The target was a DUF261 family protein from Spirochaetales: MLSKQLIAKRIGASGCYFLSIVYHCEKRTGKQVDIIALYDKALTSGWIESDCFMVKPADMIAYLLGIDAKRVDVRHEDLNYKPKSNEMEITRYENRATGTTYAHFVCTKDGAVIYDPYGASSTVTNGKPVSKRIITIK

The starting nanobody, numbered sequentially along its chain, was: QVQLVETGGGLVQAGGSLRLSCATSGFTSNKNATGWYRQAPGKERELVASIILGRITLYADSVKGRFTISRDNAKNTISLEMNSLKPDDTAVYYCNIEDLTEGGTSNWGQGTQVTVSS

In silico complex, binder last:
Amino acid sequence: MLSKQLIAKRIGASGCYFLSIVYHCEKRTGKQVDIIALYDKALTSGWIESDCFMVKPADMIAYLLGIDAKRVDVRHEDLNYKPKSNEMEITRYENRATGTTYAHFVCTKDGAVIYDPYGASSTVTNGKPVSKRIITIK
Amino acid sequence: QVQLVETGGGLVQAGGSLRLSCATSGFTSNKNATGWYRQAPGKERELVASIILGRITLYADSVKGRFTISRDNAKNTISLEMNSLKPDDTAVYYCNIEDLTEGGTSNWGQGTQVTVSS
């Protein structure tokens, strides 16, 4: 069993996509998620790897929403895609100006960042959006 | 140069309260974990409370419901409100900031003594 401290540090270090998904689910349900408990459940269920790499985002979203996983779709879209009313948007930013590519995920709506898991990030400020992840609830 | 200065320690009777404060300077990363640790004589240093990314709050089981960690970014301070103090809370309390970026370092204050009598 992993310590709560280790779990929190793993989420803090590389969990921006994981946390962006949680944000959208919290807004949809109106309920706050116990993020440490979710990490443990997600890791043991195979939804994430230890560094929060998202393997089965639809399964985790279905769990958080209390719905059948077949109702959840998560897909890549380009920057021009405009989400429908039953869709939630996560935007991937990249910064390659430093000779190293840094990537970061944030929740967006109508062209604006509505949630940055790191509060503010240089990857968003100095980088550019490159793709979207679209969550659709059928 | 990251600097952490703890204040607010002292002697207090069991059942009493203290508020520890940590003044931080020279730290600019938003990708961080901030917190309080304590070390009693003859024991290993242990986590008391931490805030990860300004959102994820952790408490040691022994202090839950009695201690509250908070952070004021405008004042660059990390505080620990300690209520219902017990003799077992006697320790040197250390403020900590950990940079969570790759290659990031952990920075510690000098510590402040908290002694809970009788």
């Amino acid at each position: 069993m992993l310590s709560k401290q280790l779990i929190a540090k793993r989420i803090g270090a590389s969990g921006c996509y994981f946390l962006s998904i949680v944000y959208h689910c919290e807004k949809r349900t109106g309920k706050q998620v116990d993020i440490i408990a979710l990490y443990d459940k997600a890791l043991t269920s195979g939804w994430i790897e230890s560094d929060c790499f998202m393997v089965k985002p639809a399964d985790m979203i279905a769990y958080l929403l209390g719905i059948d996983a077949k109702r959840v779709d998560v897909r890549h879209e380009d920057l021009n895609y405009k989400p429908k009313s039953n869709e939630m948007e996560i935007t991937r930013y990249e910064n390659r100006a430093t000779g190293t590519t840094y990537a970061h995920f944030v929740c967006t709506k109508d062209g604006a960042v509505i949630y940055d898991p790191y509060g503010a990030s240089s990857t968003v400020t100095n980088g550019k959006p490159v793709s979207k992840r679209i969550i659709t609830i059928k | 140069q990251v600097q952490l200065v703890e204040t607010g320690g002292g002697l207090v009777q069991a059942g009493g309260s203290l508020r520890l404060s940590c003044a931080t300077s020279g730290f600019t990363s938003n990708k961080n974990a901030t917190g309080w640790y304590r070390q009693a004589p003859g024991k290993e240093r242990e986590l008391v409370a931490s805030i990860i990314l300004g959102r994820i709050t952790l408490y040691a089981d022994s202090v839950k419901g009695r201690f509250t960690i908070s952070r004021d970014n405008a004042k660059n301070t990390i505080s620990l409100e300690m209520n219902s103090l017990k003799p077992d809370d006697t320790a040197v309390y250390y403020c900590n900031i950990e940079d969570l970026t790759e290659g990031g370092t952990s920075n510690w204050g000098q510590g402040t003594q908290v002694t809970v009598s009788s």

All structures and outcomes here came from comparing computed predictions, and none was measured.

The first candidate was L53→I + L58→A + L100→P. In the binder's CDR2, L53 lay against target G12 and Y118, and L58 against K4, Q5, A8 and I36, while L100 in CDR3 touched G12. With these replacements, the predicted association seemed to deteriorate. No reliable pose emerged, so lost nonpolar surface or a proline-distorted loop were only possible explanations.

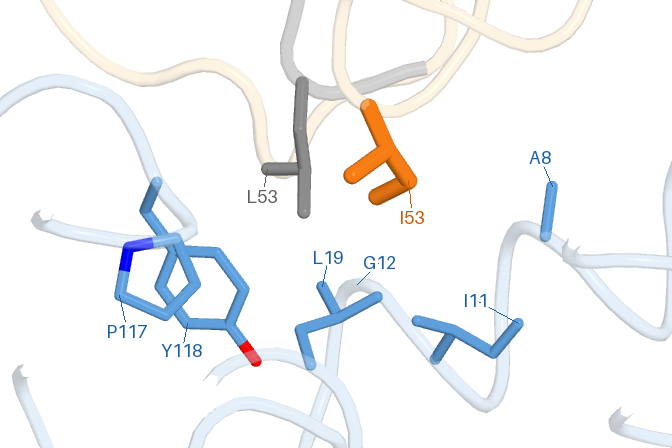
L53→I is shown near target G12 and Y118, with the old side chain gray, the new one orange and target residues blue. Here and below, any dashes link polar atoms that lie close in one sampled model; only those that persist from model to model count as bonds in the text.

L53→Y + L58→T + L100→N changed the same leucines, two at target G12 and one along the K4 to A8 helical stretch. In this variant, modelled binding was far weaker than in the running best, still the starting design. Its placement was uncertain, but more polar side chains may have suited those surfaces poorly.

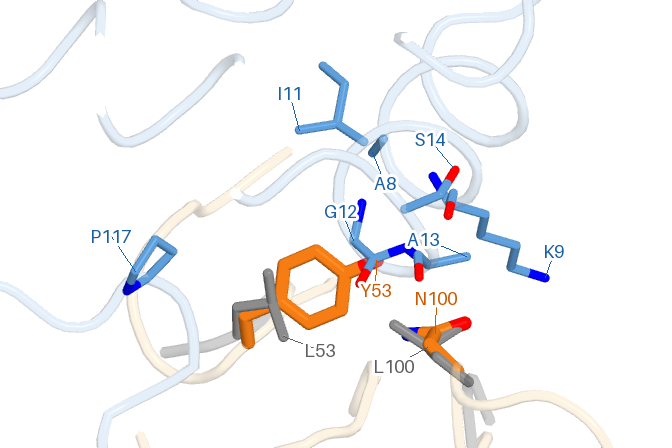
L53→Y and L100→N are laid onto the earlier pose near target K9, G12 and A13.

Next came L53→F + R55→S + L58→F. Besides the two CDR2 leucines, this replaced R55, which formed a salt bridge with target E26, hydrogen-bonded to Y115 and touched I35. Relative to the running best, it was predicted to be a far poorer binder. There were no dependable contacts to inspect, though two rigid rings might have been hard to accommodate.

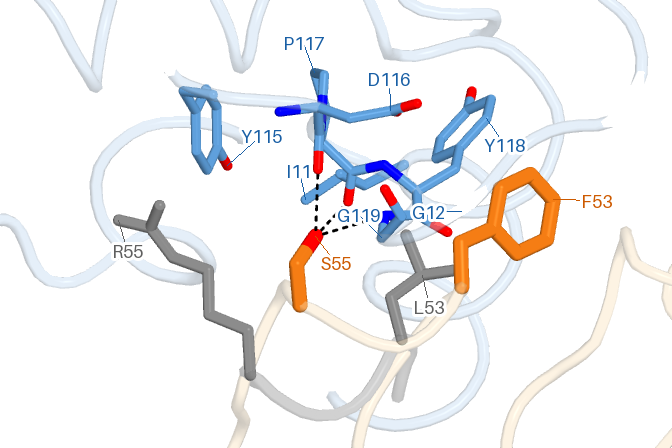
L53→F and R55→S appear beside target G12, Y115 and Y118.

K31→M + L53→W + E98→M altered the leucine at target G12 and two charged binder residues. K31 in CDR1 touched target A13 and Y118 and hydrogen-bonded to the A13 backbone, while E98 in CDR3 paired with target K9. In the model, the nanobody appeared worse at binding. No clear pose resulted, leaving the bulky tryptophan and the missing K9 salt bridge as suspects only.

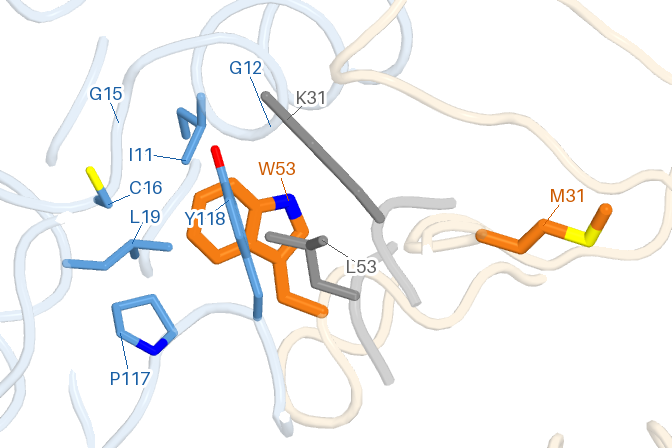
L53→W and K31→M are shown with target G12, L19 and Y118.

In R55→L + I56→V + L100→N, the newly varied site was CDR2 residue I56, nestled against target I11, I35 and I36. Binder R55 had reached E26, and L100 had covered G12. The computed effect on binding was strongly unfavorable. Shortening a side chain on that hydrophobic patch could have contributed, but the complex was too uncertain to tell.

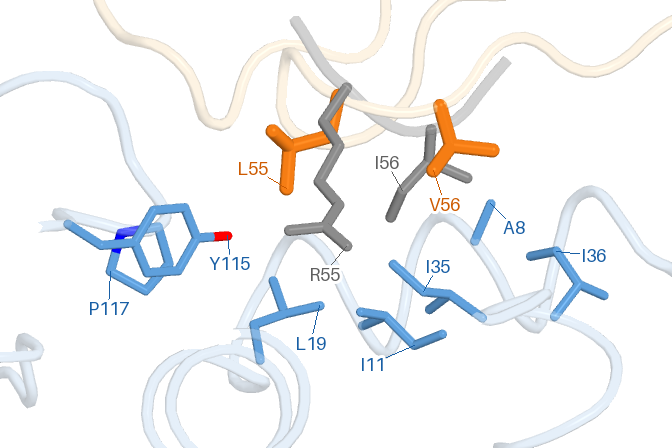
I56→V and R55→L are overlaid on the earlier pose near target I11, I35 and I36.

K31→Y + L53→R + I56→F replaced two binder residues touching target Y118, plus the one on the isoleucine patch. With this combination, the modelled association seemed to weaken. The nanobody had no convincing placement, possibly because a charge or extra bulk fitted badly where aliphatic side chains had sat.

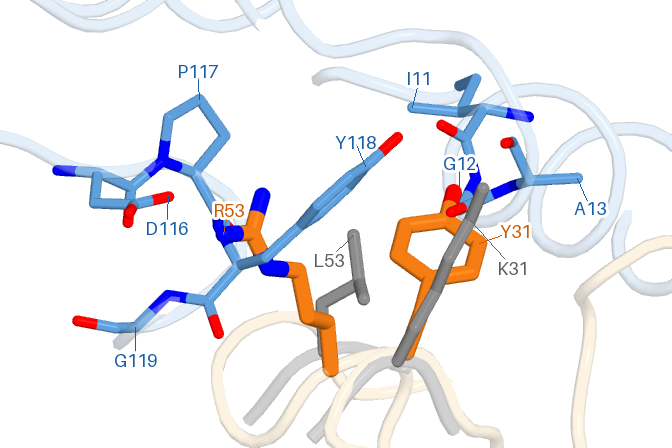
K31→Y and L53→R are laid onto the earlier pose beside target G12, A13 and Y118.

K31→Y + L53→N + R55→Y again changed both binder neighbours of target Y118, now with the arginine that reached E26. Predicted binding was weaker than in the running best. No trustworthy contacts explained it, although a polar asparagine would plausibly cover G12 and Y118 less well than leucine.

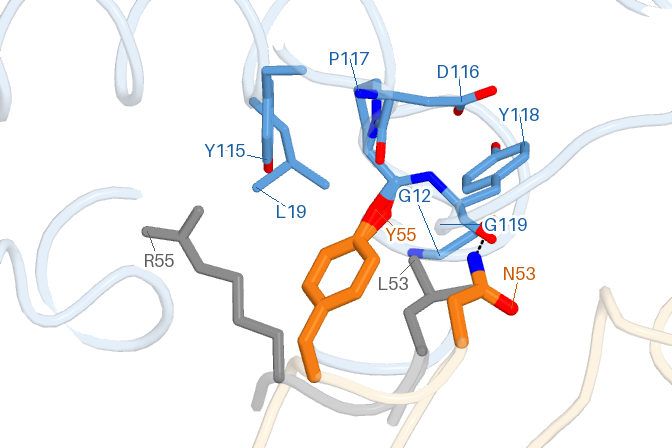
R55→Y and L53→N appear with target G12, Y115 and Y118.

N30→D was a single replacement in CDR1, where the asparagine hydrogen-bonded to the backbone of target A120. It made the nanobody a better predicted binder and became the running best. D30 rested against target Y118, S121 and S122, hydrogen-bonding to both the backbone and side chain of S122. Elsewhere, binder I56 gained contact with A8, and L100 with K9 and A13. Aspartate is about the size of asparagine but has two acceptor oxygens, which probably suited the serine's backbone NH and hydroxyl.

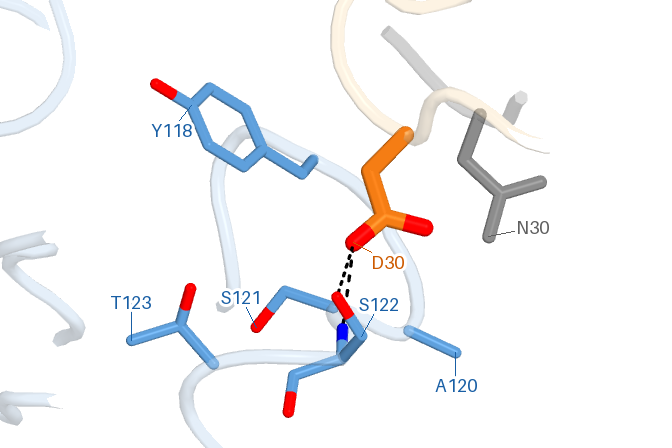
N30→D is shown with target Y118, A120, S121 and S122.

On that background, D30→S + L53→F + R55→L replaced the new partner of target S122, the leucine on G12 and Y118, and the arginine at E26 and I35. In the model, this left the nanobody much worse at binding. S30 made no lasting contact, F53 still touched G12 and Y118, and L55 lay against L19 and Y118. Binder L100 also lost G12 and A13. Losing the S122 hydrogen bonds likely mattered, though that change was not isolated.

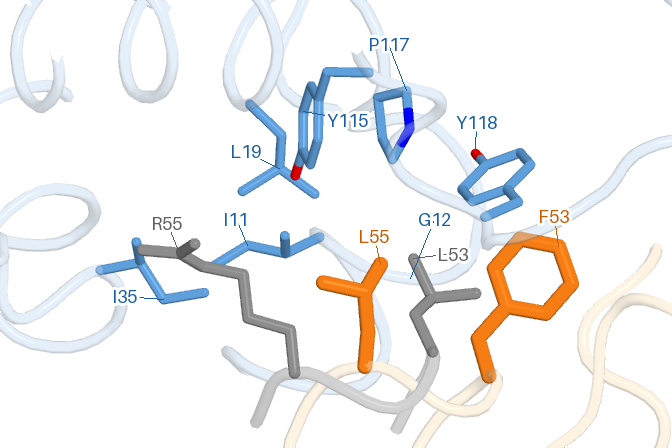
R55→L and L53→F are drawn near target G12, L19 and Y118.

D30→T + L58→R + E98→S changed the binder's contacts with target S122, with K4 and Q5, and with K9, respectively. The predicted effect was heavily unfavorable, and no reliable pose was found. Removing an acid and adding an arginine beside the target's lysines may have made the electrostatics less welcoming, on top of losing the aspartate at S122.

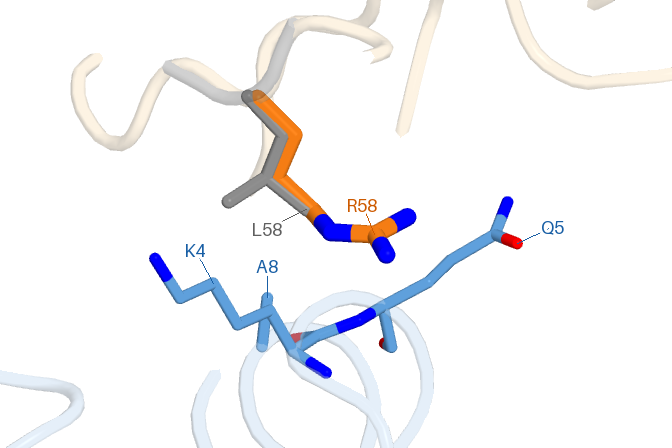
L58→R is overlaid on the earlier pose beside target K4, Q5 and A8.

L53→R + R55→N + I56→E stayed within CDR2, where L53 touched target G12 and Y118, R55 met E26 and I35, and I56 covered A8, I11, I35 and I36. With these replacements, the computed association seemed to deteriorate sharply. The geometry was unresolved, but burying charges at two hydrophobic positions would probably be costly.

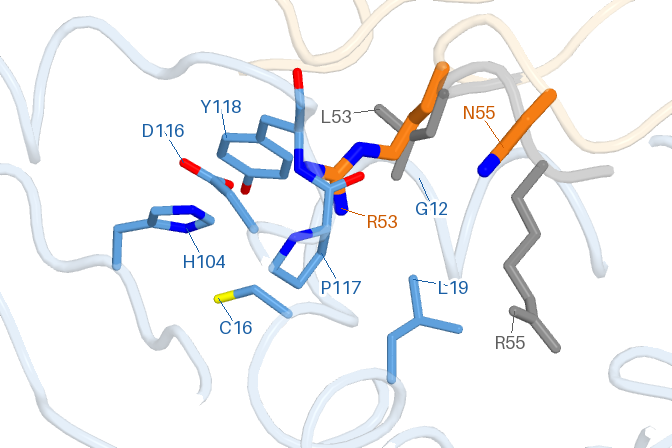
L53→R and R55→N are laid onto the earlier pose near target G12, L19 and Y118.

In K31→I + G54→I + G103→K, only the old K31 had steady target contacts, with A13 and Y118. This variant's predicted binding was stronger than in the running best, and all three replacements were carried forward. I54 settled against target P117, Y118 and G119, with a backbone-to-backbone hydrogen bond to P117. I31 only grazed Y118, and K103 made no persistent contact. Binder N32 gained contact with Y118, hydrogen-bonding to it and to the G12 backbone. Filling the space beside the target loop with I54 looked the likeliest explanation, but no candidate tested it alone.

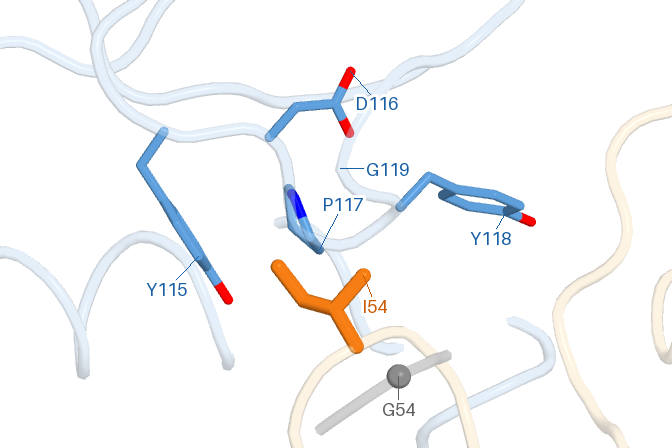
G54→I is shown beside target P117, Y118 and G119.

L53→S + R55→S + I56→V shortened three CDR2 side chains. At this point L53 touched target G12, P117 and Y118, R55 engaged E26, I35 and the V33 backbone, and I56 lay on I11 and I35. The result was a poorer predicted binder than the running best. S53 kept only Y118, V56 kept only I35, and S55 just brushed L19 and P117. Binder I31 gained A13, but D30 lost its packing against Y118, S121 and S122. Thinner hydrophobic coverage was a reasonable explanation.

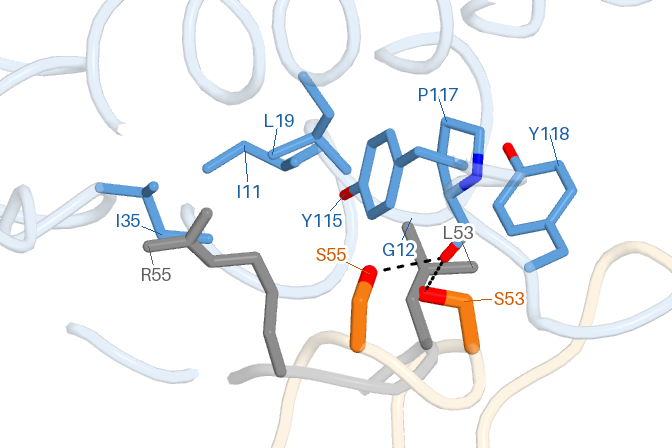
L53→S and R55→S appear with target G12, L19, P117 and Y118.

R55→D + T57→I + E102→D reversed the charge of the binder residue at target E26, V33 and I35, and changed two others with no regular contacts. In the model, the nanobody appeared better at binding, and this became the running best. None of the new residues held a steady contact. Binder I31 gained packing against A13 and Y118, while N32 lost its hydrogen bonds and D30 its packing on S122. These contacts did not explain the gain, though they suggested that the E26 salt bridge was dispensable.

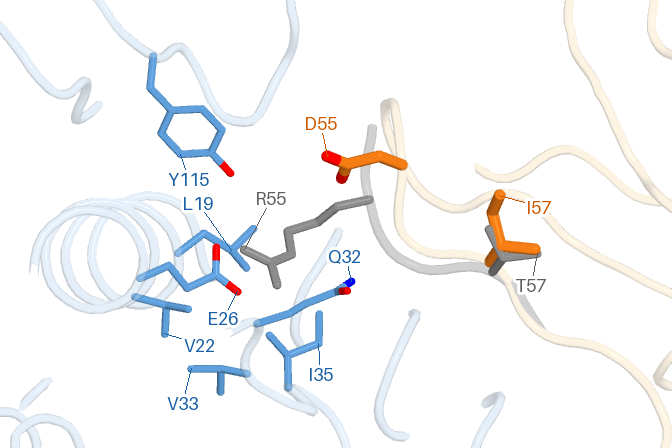
R55→D and T57→I are shown with target E26, V33 and I35.

D30→G + I54→G + I56→L replaced the binder's partners for target S121 and S122, for G119, and for I35, respectively. The expected effect on binding was strongly unfavorable, and the candidate was dropped. It had no dependable pose, but two glycines would remove contacting side chains and could loosen both loops.

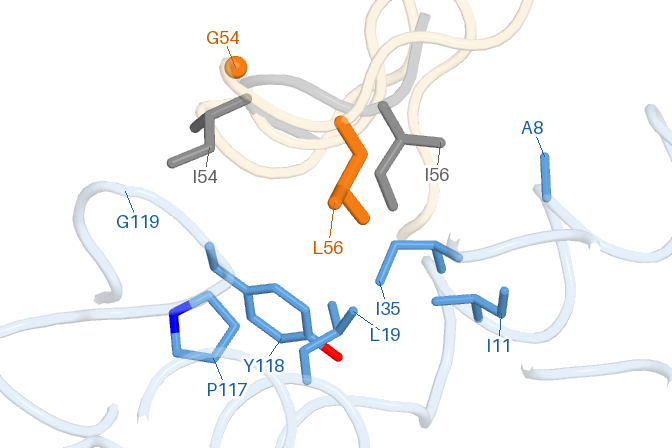
I56→L and I54→G are drawn near target I35, P117 and G119.

The best design overall carried N30→D + K31→I + G54→I + R55→D + T57→I + E102→D + G103→K. It was predicted to bind far better than the start, with a confidently modelled interface.

Its sequence was: QVQLVETGGGLVQAGGSLRLSCATSGFTSDINATGWYRQAPGKERELVASIILIDIILYADSVKGRFTISRDNAKNTISLEMNSLKPDDTAVYYCNIEDLTDKGTSNWGQGTQVTVSS

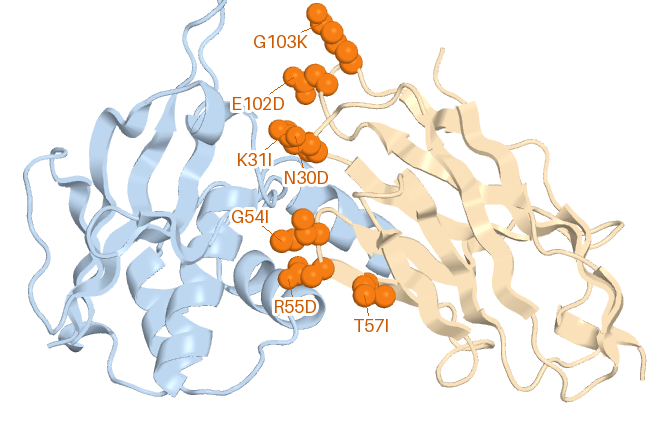
The whole final complex is shown with the target pale blue, the binder pale orange and side chains that differ from the start as orange spheres.

For this target, the predictions favored a small hydrogen-bond acceptor at binder position 30, where aspartate met target S122 in the only improvement traced to a single replacement. They also favored aliphatic side chains across the interface: binder I31 and L53 around target G12, A13 and Y118, I54 at G119, I56 on I35, and I52, L58 and L100 along the helical stretch from K4 to A13. Binder E98 supplied an acid for target K9, while framework Y37 and L47, never varied, met Q5. An arginine at 55 was not required.

The predictions disfavored combinations that removed D30 or E98, or that put smaller, polar, charged or aromatic residues at 53, 56 and 58. Every candidate replacing L53, I56, L58 or L100 fared worse, even with a similar side chain. Those replacements always came in groups, so the evidence against any one of them remained indirect.